Engineer: The target is the pyocin activator protein PrtN from Rhodobacterales: MDTTELLLKHYGFRPYIPLAEAGSLWGHTEKTMKDKIDSGEIRLPYFTSDGKQKSVKLVRVANIATILDQRSAEADREFAKLWS

The starting design is a 125-residue nanobody: DVQLVESGGGLVQPGGSLRLSCAASGRTFSLSSMGWFRQAPGKAREFVVAIAVLEGTHDAVSLEGRFTISRDNAKNTVYLQINSLRPEDTAVYYCASSGPGSKGEADEEEGYAYWGQGTLVTVSS

The predicted pose of the binder on its target:
Amino acid sequence: MDTTELLLKHYGFRPYIPLAEAGSLWGHTEKTMKDKIDSGEIRLPYFTSDGKQKSVKLVRVANIATILDQRSAEADREFAKLWS
Amino acid sequence: DVQLVESGGGLVQPGGSLRLSCAASGRTFSLSSMGWFRQAPGKAREFVVAIAVLEGTHDAVSLEGRFTISRDNAKNTVYLQINSLRPEDTAVYYCASSGPGSKGEADEEEGYAYWGQGTLVTVSS
């Protein structure tokens, strides 16, 4: 099962989830997540289904999977350096 | 749907160390942020430490690094190492886990959906 499938299972097979819900992976509220995404600290794009500011902010589960995979790949490269 | 069971509490001497464990049941433990809280007699429950999936650990500022969280995803277990124990550390220690709908920061109770029953740590005077 790849990372996207694992995350989809975790989120009830929803390909898009509220930013507030995704924030628990970082230990952050929606507001903190938004602030860190807007500043560039967290590279997780969010959107609204209708483009309006007051609408629910959504993120793509596949983008969360990419972040997890990137963090894992970084760890693998550092491990390989130590043991090469 | 997630059950958390703390263990490892007991009576210890001042200056000693103790390691608490929290066993989690659930298929997505590796996708949950985990935290430790404590409640001393007659006081509100307070944040101790947390470990997030994507941002590492969150520590209570006032605890001077005496409390260290770690996790073992293969065993679905989170640990709390408590060093240099003091009488004021006497409390019931609670393990907590985030859920898909958690709405708080990692240092807030609202960040957690599931709670254990607690384990008592008593530091003798």

How does it sit?

Analyst: All structures and binding effects here are computed by a model, not measured. Numbering runs sequentially along each chain, with no antibody scheme. In CDR1, Leu31 rests on the target's helical Leu6, Leu7 and His10. In CDR2, Val53 and Leu54 make backbone hydrogen bonds with target Leu25, and Leu54 nestles among that residue, Trp26, Ile67 and Leu68. CDR3 reaches target Glu21 and the loop from Gly27 to Thr29.

Engineer: What does Val53Ile + Leu54Val do in CDR2?

Analyst: The modelled interaction gets weaker. Both positions grip target Leu25 in the starting design, but the variant cannot be placed reliably. Valine may be too short at 54, though the two changes aren't separated.

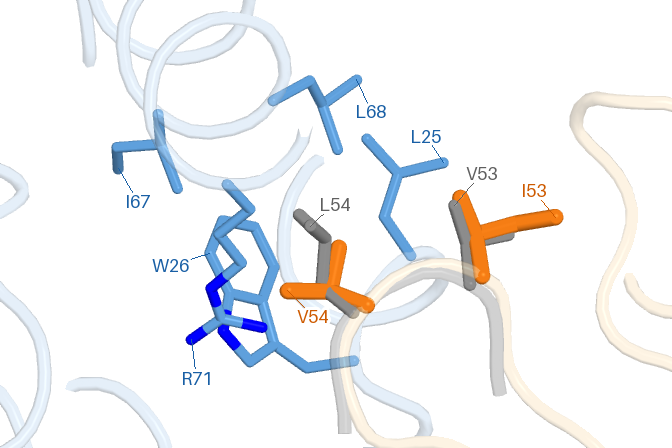
Val53Ile + Leu54Val by target Leu25, Trp26 and Leu68, with old side chains gray, new ones orange and target residues blue. Throughout, dashed lines are the polar contacts of just the one model drawn; the discussion ignores those that don't recur across predictions.

Engineer: And Gly104Tyr in CDR3?

Analyst: It is predicted to be harmful. Glycine only grazes target Gly27, His28 and Thr29, and tyrosine leaves the pose uncertain. The turn may lack room for a ring or need glycine's flexibility.

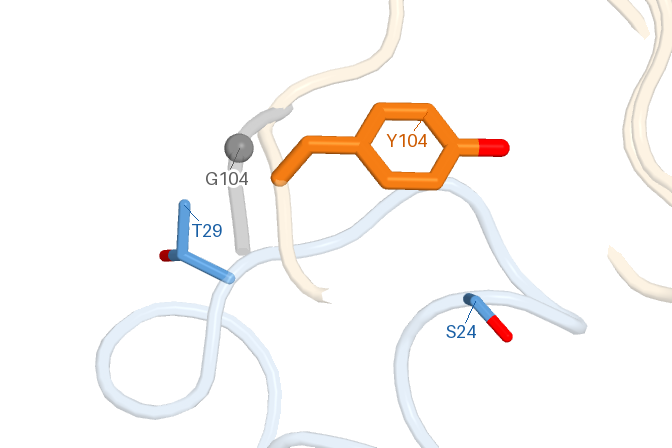
Gly104Tyr near target Ser24 and Thr29.

Engineer: What about Leu54Thr alone?

Analyst: That is expected to reduce affinity. No dependable pose emerges, but a short, polar threonine would probably cover target Trp26, Ile67 and Leu68 less well than leucine.

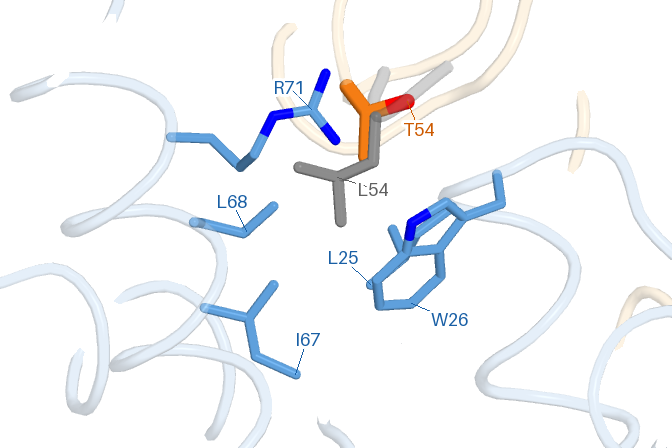
Leu54Thr beside target Leu25, Trp26, Ile67 and Leu68.

Engineer: And Leu54Lys?

Analyst: It is far inferior by the score, and its placement is unresolved. Lysine would bring a positive charge into leucine's greasy site, close to target Arg71, which plausibly explains the cost.

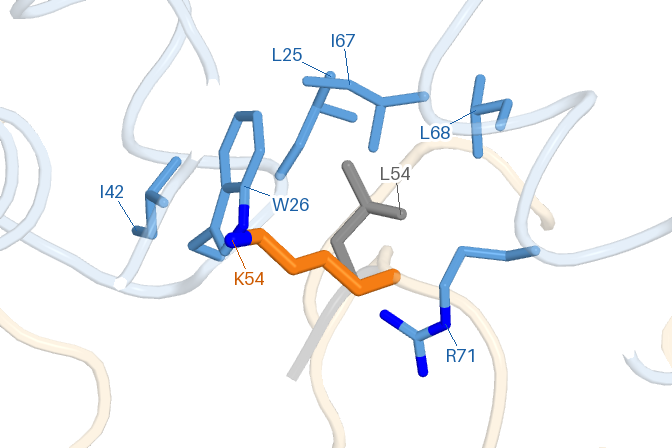
Leu54Lys, overlaid on the earlier pose, with target Trp26, Leu68 and Arg71.

Engineer: How does Leu31Phe fare in CDR1?

Analyst: It is predicted to be helpful and becomes the baseline. Phenylalanine keeps leucine's contacts with target Leu6, Leu7 and His10 and also reaches Leu68. The larger ring seems to fill this hydrophobic patch more completely.

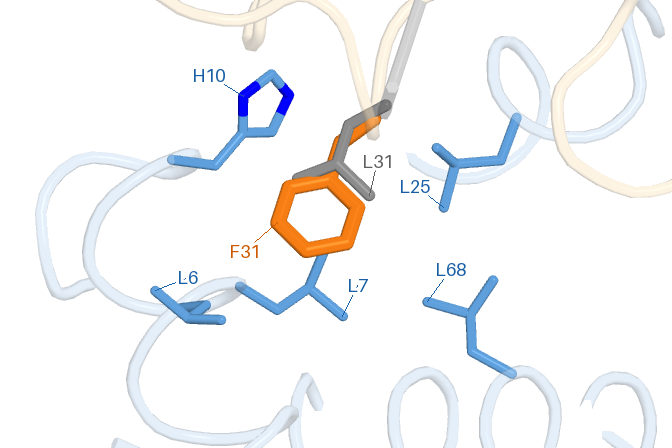
Leu31Phe with target Leu6, Leu7, His10 and Leu68.

Engineer: What comes of Phe31Val + Ser32Thr + Gly104Phe + Ala106Gly?

Analyst: The modelled interaction gets much weaker, and no trustworthy pose remains. The set removes the ring at 31, adds one at 104, and trims Ala106, which lies against target Gly27. Any of these could contribute.

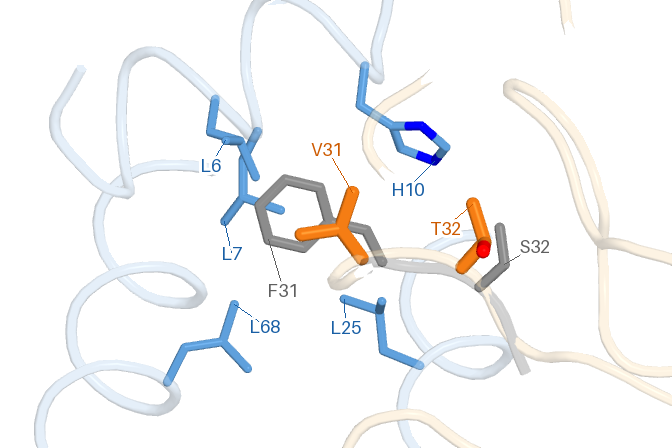
Phe31Val + Ser32Thr near target Leu6, Leu7, His10 and Leu68.

Engineer: And Ser32Phe + Val53Thr + Glu55Val + Ser102Gln?

Analyst: Expected affinity falls sharply. Gln102 gains hydrogen bonds to target Ala20 and Ser24, and Phe32 leans on target His10. However, Val55 cannot keep glutamate's bonds to target His28 and Lys36, Phe31 slips off target Leu68, and the binder's His58 loses its bond to target Trp26. The losses apparently outweigh the gains.

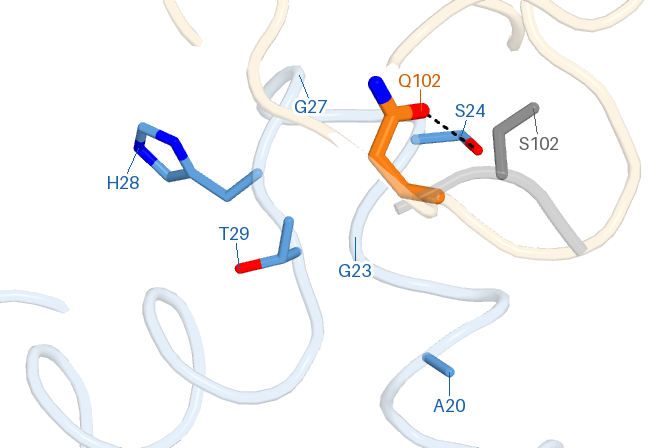
Ser102Gln with target Ala20, Ser24 and Thr29, the old binder overlaid on the new pose.

Engineer: What does Phe31Ile + Gly99Ser give?

Analyst: A design far inferior by the score. Isoleucine keeps target Leu7 and His10 but loses Leu6 and Leu68, while Ser99 merely brushes target Ser24. The binder's Lys103 also leaves target Glu21. Poorer filling at 31 is a likely contributor.

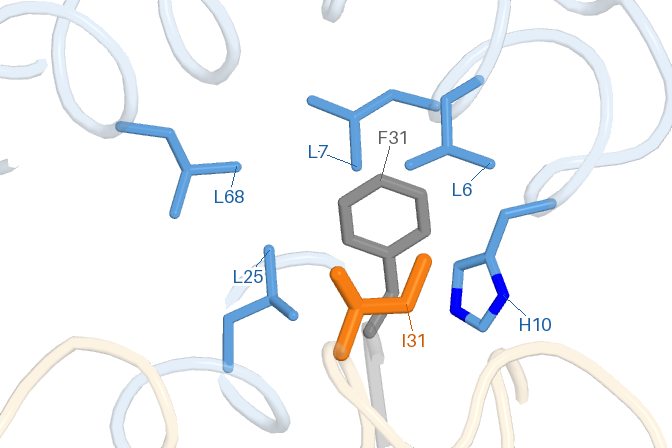
Phe31Ile among target Leu6, Leu7, His10 and Leu68.

Engineer: How about Phe31Leu + Ser33Ala + Gly99Ser + Lys103Gly?

Analyst: This is predicted to be very harmful. Leu31 falls short of target Leu68, Ala33 has no hydroxyl for the backbone of target Ser24, and Gly103 gives up lysine's packing on target Ala20 and Glu21. The cost can't be assigned to any one change.

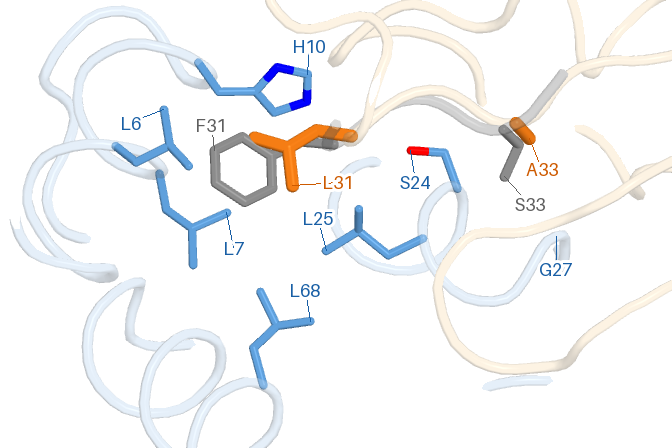
Phe31Leu + Ser33Ala with target Leu6, His10, Ser24 and Leu68.

Engineer: And Val53Thr + Leu54Thr?

Analyst: The modelled interaction weakens greatly, with no settled pose. Two polar side chains replace the hydrophobic pair around target Leu25, which fits the earlier result for Leu54Thr alone.

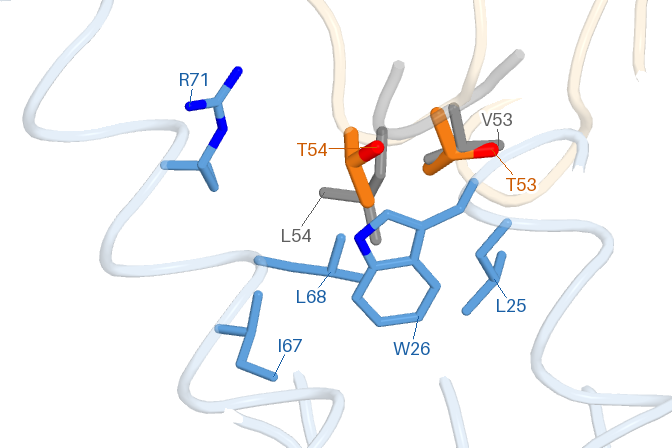
Val53Thr + Leu54Thr by target Leu25, Trp26 and Leu68.

Engineer: What happens with Leu54Ile + Glu105Pro?

Analyst: The pair is expected to enhance affinity, and both changes enter the baseline. Ile54 retains target Leu25, Trp26 and Leu68, though not Ile67. Pro105 rests on target Thr29, giving up glutamate's hydrogen bonds but perhaps stiffening CDR3. The binder's Glu55 switches its salt bridge from target Lys36 to Arg71, and its Ser98 gains a hydrogen bond to target Ser24. Neither change can be credited alone.

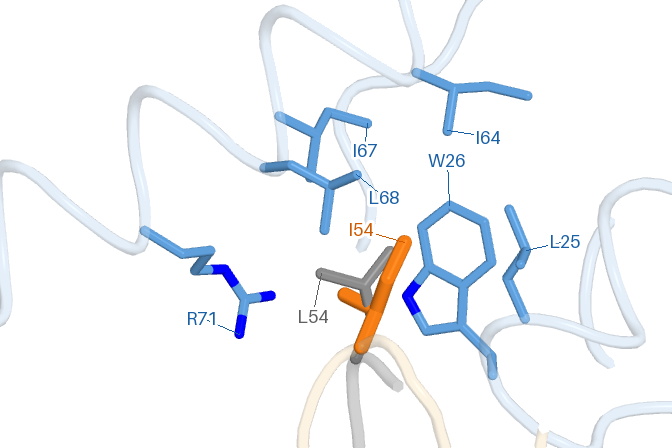
Leu54Ile with target Leu25, Trp26, Ile67, Leu68 and Arg71.

Engineer: And Ser33Thr + Glu55Asp + Pro100Ala + Gly101His?

Analyst: The result is superior by the score, so all four carry forward. Thr33 preserves the bond to target Ser24. The shorter Asp55 keeps the salt bridge with target Arg71 and adds a hydrogen bond to Trp26. Ala100 sits on target Tyr11, whereas proline sat on His10. Its backbone and His101 both hydrogen-bond to target Arg14, and His101 lies against target Glu21. This wider polar network may explain the gain.

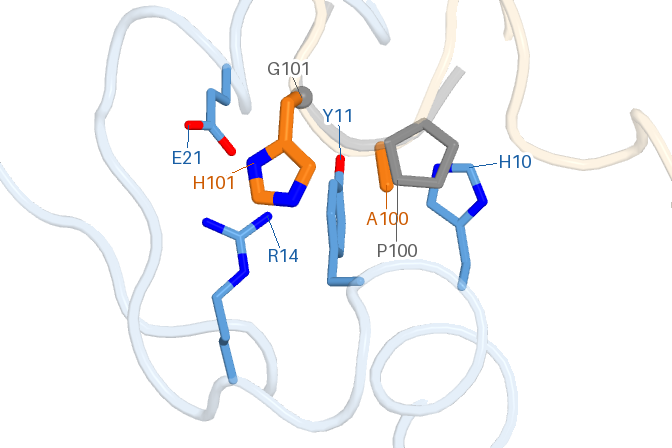
Pro100Ala + Gly101His with target His10, Tyr11, Arg14 and Glu21.

Engineer: What about Ile54Tyr?

Analyst: It is predicted to be very harmful, and the pose becomes unreliable. The space between target Leu25, Trp26 and Leu68 takes leucine or isoleucine, but a bulky ring with a hydroxyl probably doesn't fit.

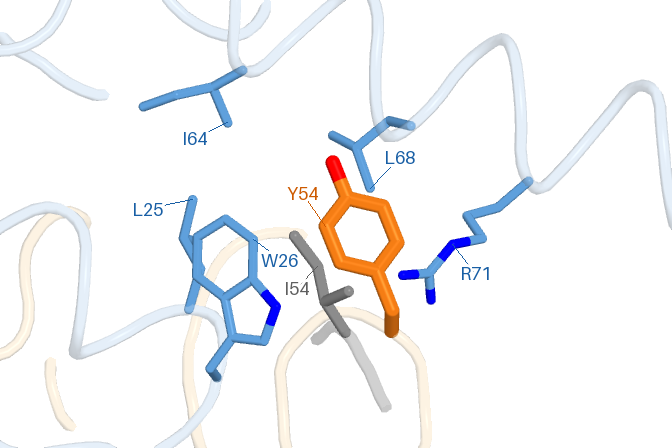
Ile54Tyr, overlaid on the earlier pose, with target Leu25, Trp26 and Leu68.

Engineer: How does Ala100Gln + His101Asn compare?

Analyst: The modelled interaction gets weaker. Gln100 meets target His10 instead of Tyr11 and loses the backbone bond to Arg14. Asn101 still bonds to target Arg14 but lacks histidine's packing on Glu21, so that bond by itself seems insufficient.

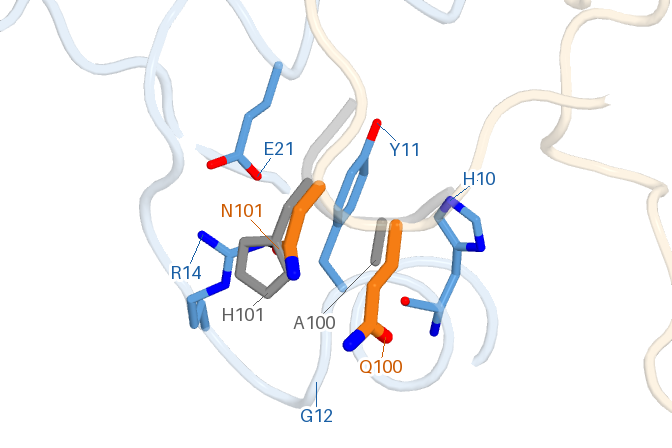
Ala100Gln + His101Asn near target His10, Tyr11, Arg14 and Glu21.

Engineer: And Arg27Ser + Phe31His + Ser102Asn + Lys103Trp?

Analyst: They are expected to reduce affinity greatly. In the baseline, the binder's Arg27 hydrogen-bonds to target His10 and its Phe31 covers the neighboring leucines. Shortening one and making the other polar could both hurt, but without a credible pose the cause stays open.

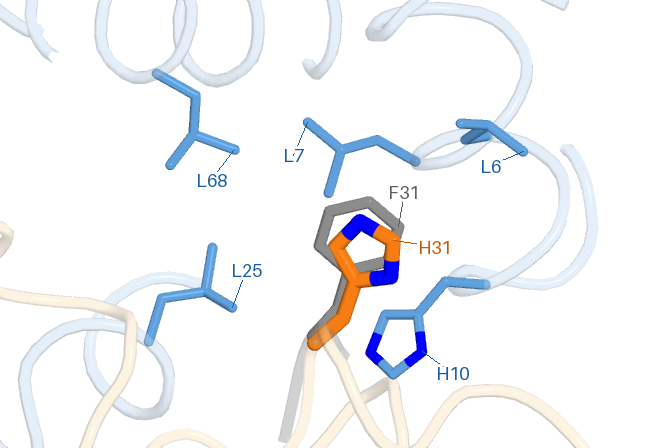
Phe31His, overlaid on the earlier pose, with target Leu6, Leu7, His10 and Leu68.

Engineer: What does Val53Ser do by itself?

Analyst: It is inferior by the score. Serine keeps both the backbone bond and the contact with target Leu25, so the contacts don't explain the drop. Valine may simply bury more nonpolar surface.

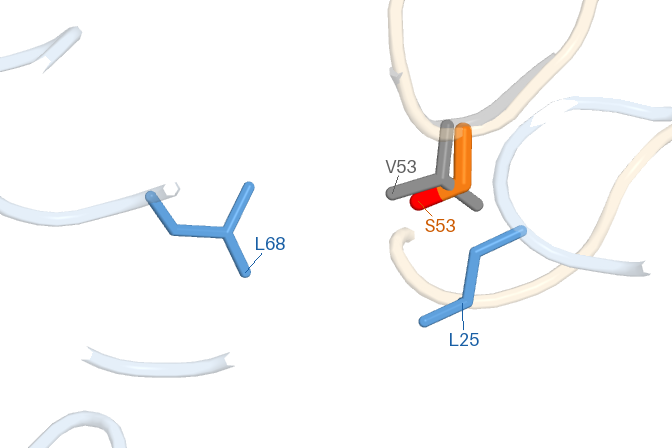
Val53Ser beside target Leu25 and Leu68.

Engineer: And Ser98Thr + Ala100Gly?

Analyst: The modelled interaction becomes far weaker. Thr98 loses serine's bond to target Ser24, and Gly100 no longer holds target Tyr11 or Arg14. His101, though unchanged, lets go of target Arg14 and Glu21, suggesting that this part of CDR3 works as a unit.

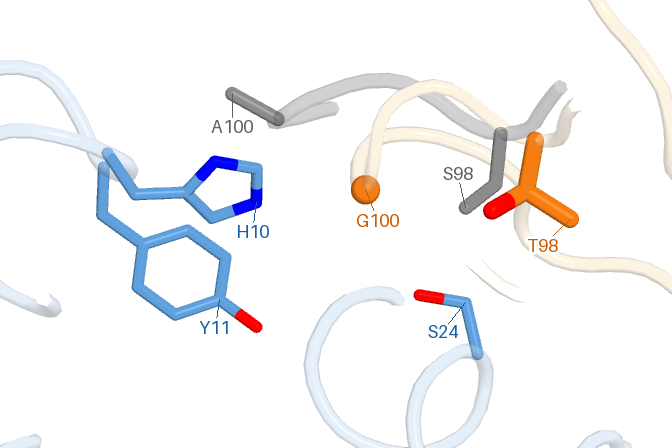
Ser98Thr + Ala100Gly near target His10, Tyr11 and Ser24.

Engineer: What about Ser102Thr + Gly104Glu?

Analyst: That is predicted to be strongly harmful. Thr102 settles against target Ser24, but the binder's Ser98 loses its bond to that residue, and Glu104 finds no lasting partner. Altering these small, lightly touching residues may distort the loop.

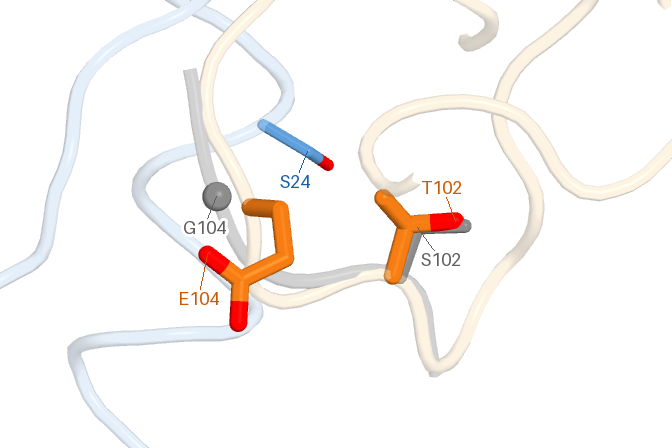
Ser102Thr + Gly104Glu with target Ser24.

Engineer: And Phe31Tyr + Ala52Val + His58Asp + Lys103Ile?

Analyst: Expected affinity drops a long way, and the binder can't be positioned with confidence. Tyr31 would bring a hydroxyl to the leucine patch, while the changes at 52 and 58 alter residues that touch target Trp26. Their effects can't be told apart.

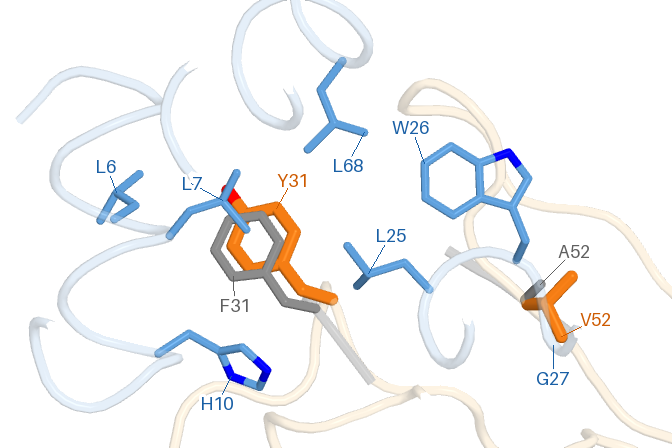
Phe31Tyr + Ala52Val, overlaid on the earlier pose, with target Leu6, Leu7, Trp26 and Leu68.

Engineer: Which design comes out best overall?

Analyst: The one carrying Leu31Phe + Ser33Thr + Leu54Ile + Glu55Asp + Pro100Ala + Gly101His + Glu105Pro. It is far superior to the start by the score, and its interface is predicted with confidence.

Its sequence is: DVQLVESGGGLVQPGGSLRLSCAASGRTFSFSTMGWFRQAPGKAREFVVAIAVIDGTHDAVSLEGRFTISRDNAKNTVYLQINSLRPEDTAVYYCASSGAHSKGPADEEEGYAYWGQGTLVTVSS

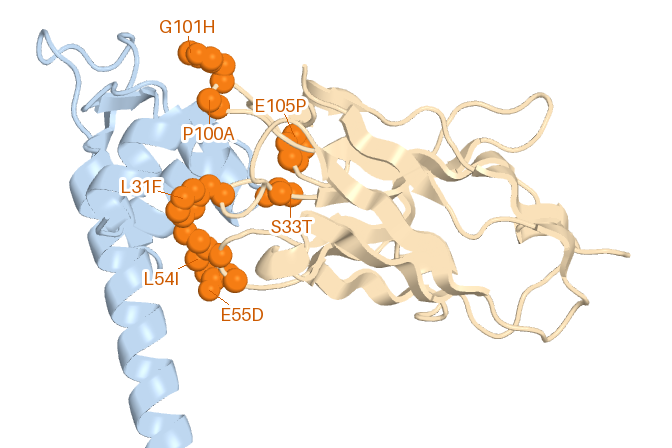
The whole final complex, with the target pale blue, the binder pale orange and the side chains that differ from the start as orange spheres.

Engineer: What does this target want from a binder?

Analyst: The predictions favor hydrophobic anchors of well-matched size. Phenylalanine at binder position 31, the only gain shown by a single change, spans target Leu6, Leu7, His10 and Leu68. Valine at 53 and leucine or isoleucine at 54 pair with the backbone of target Leu25, with 54 also covering Trp26 and Leu68.

Around them, the favored design has a small hydroxyl side chain at 33 and serine at 98 for target Ser24, aspartate at 55 for target Trp26 and Arg71, alanine and histidine at 100 and 101 for target Tyr11, Arg14 and Glu21, and proline at 105 against target Thr29. These preferences come from grouped changes, so each is less certain.

The predictions argue against short, polar, charged or aromatic residues at 54, serine at 53, smaller or more polar residues at 31, and replacing the glycine at 104. They also disfavor new contacts made at the expense of the existing anchors and hydrogen bonds.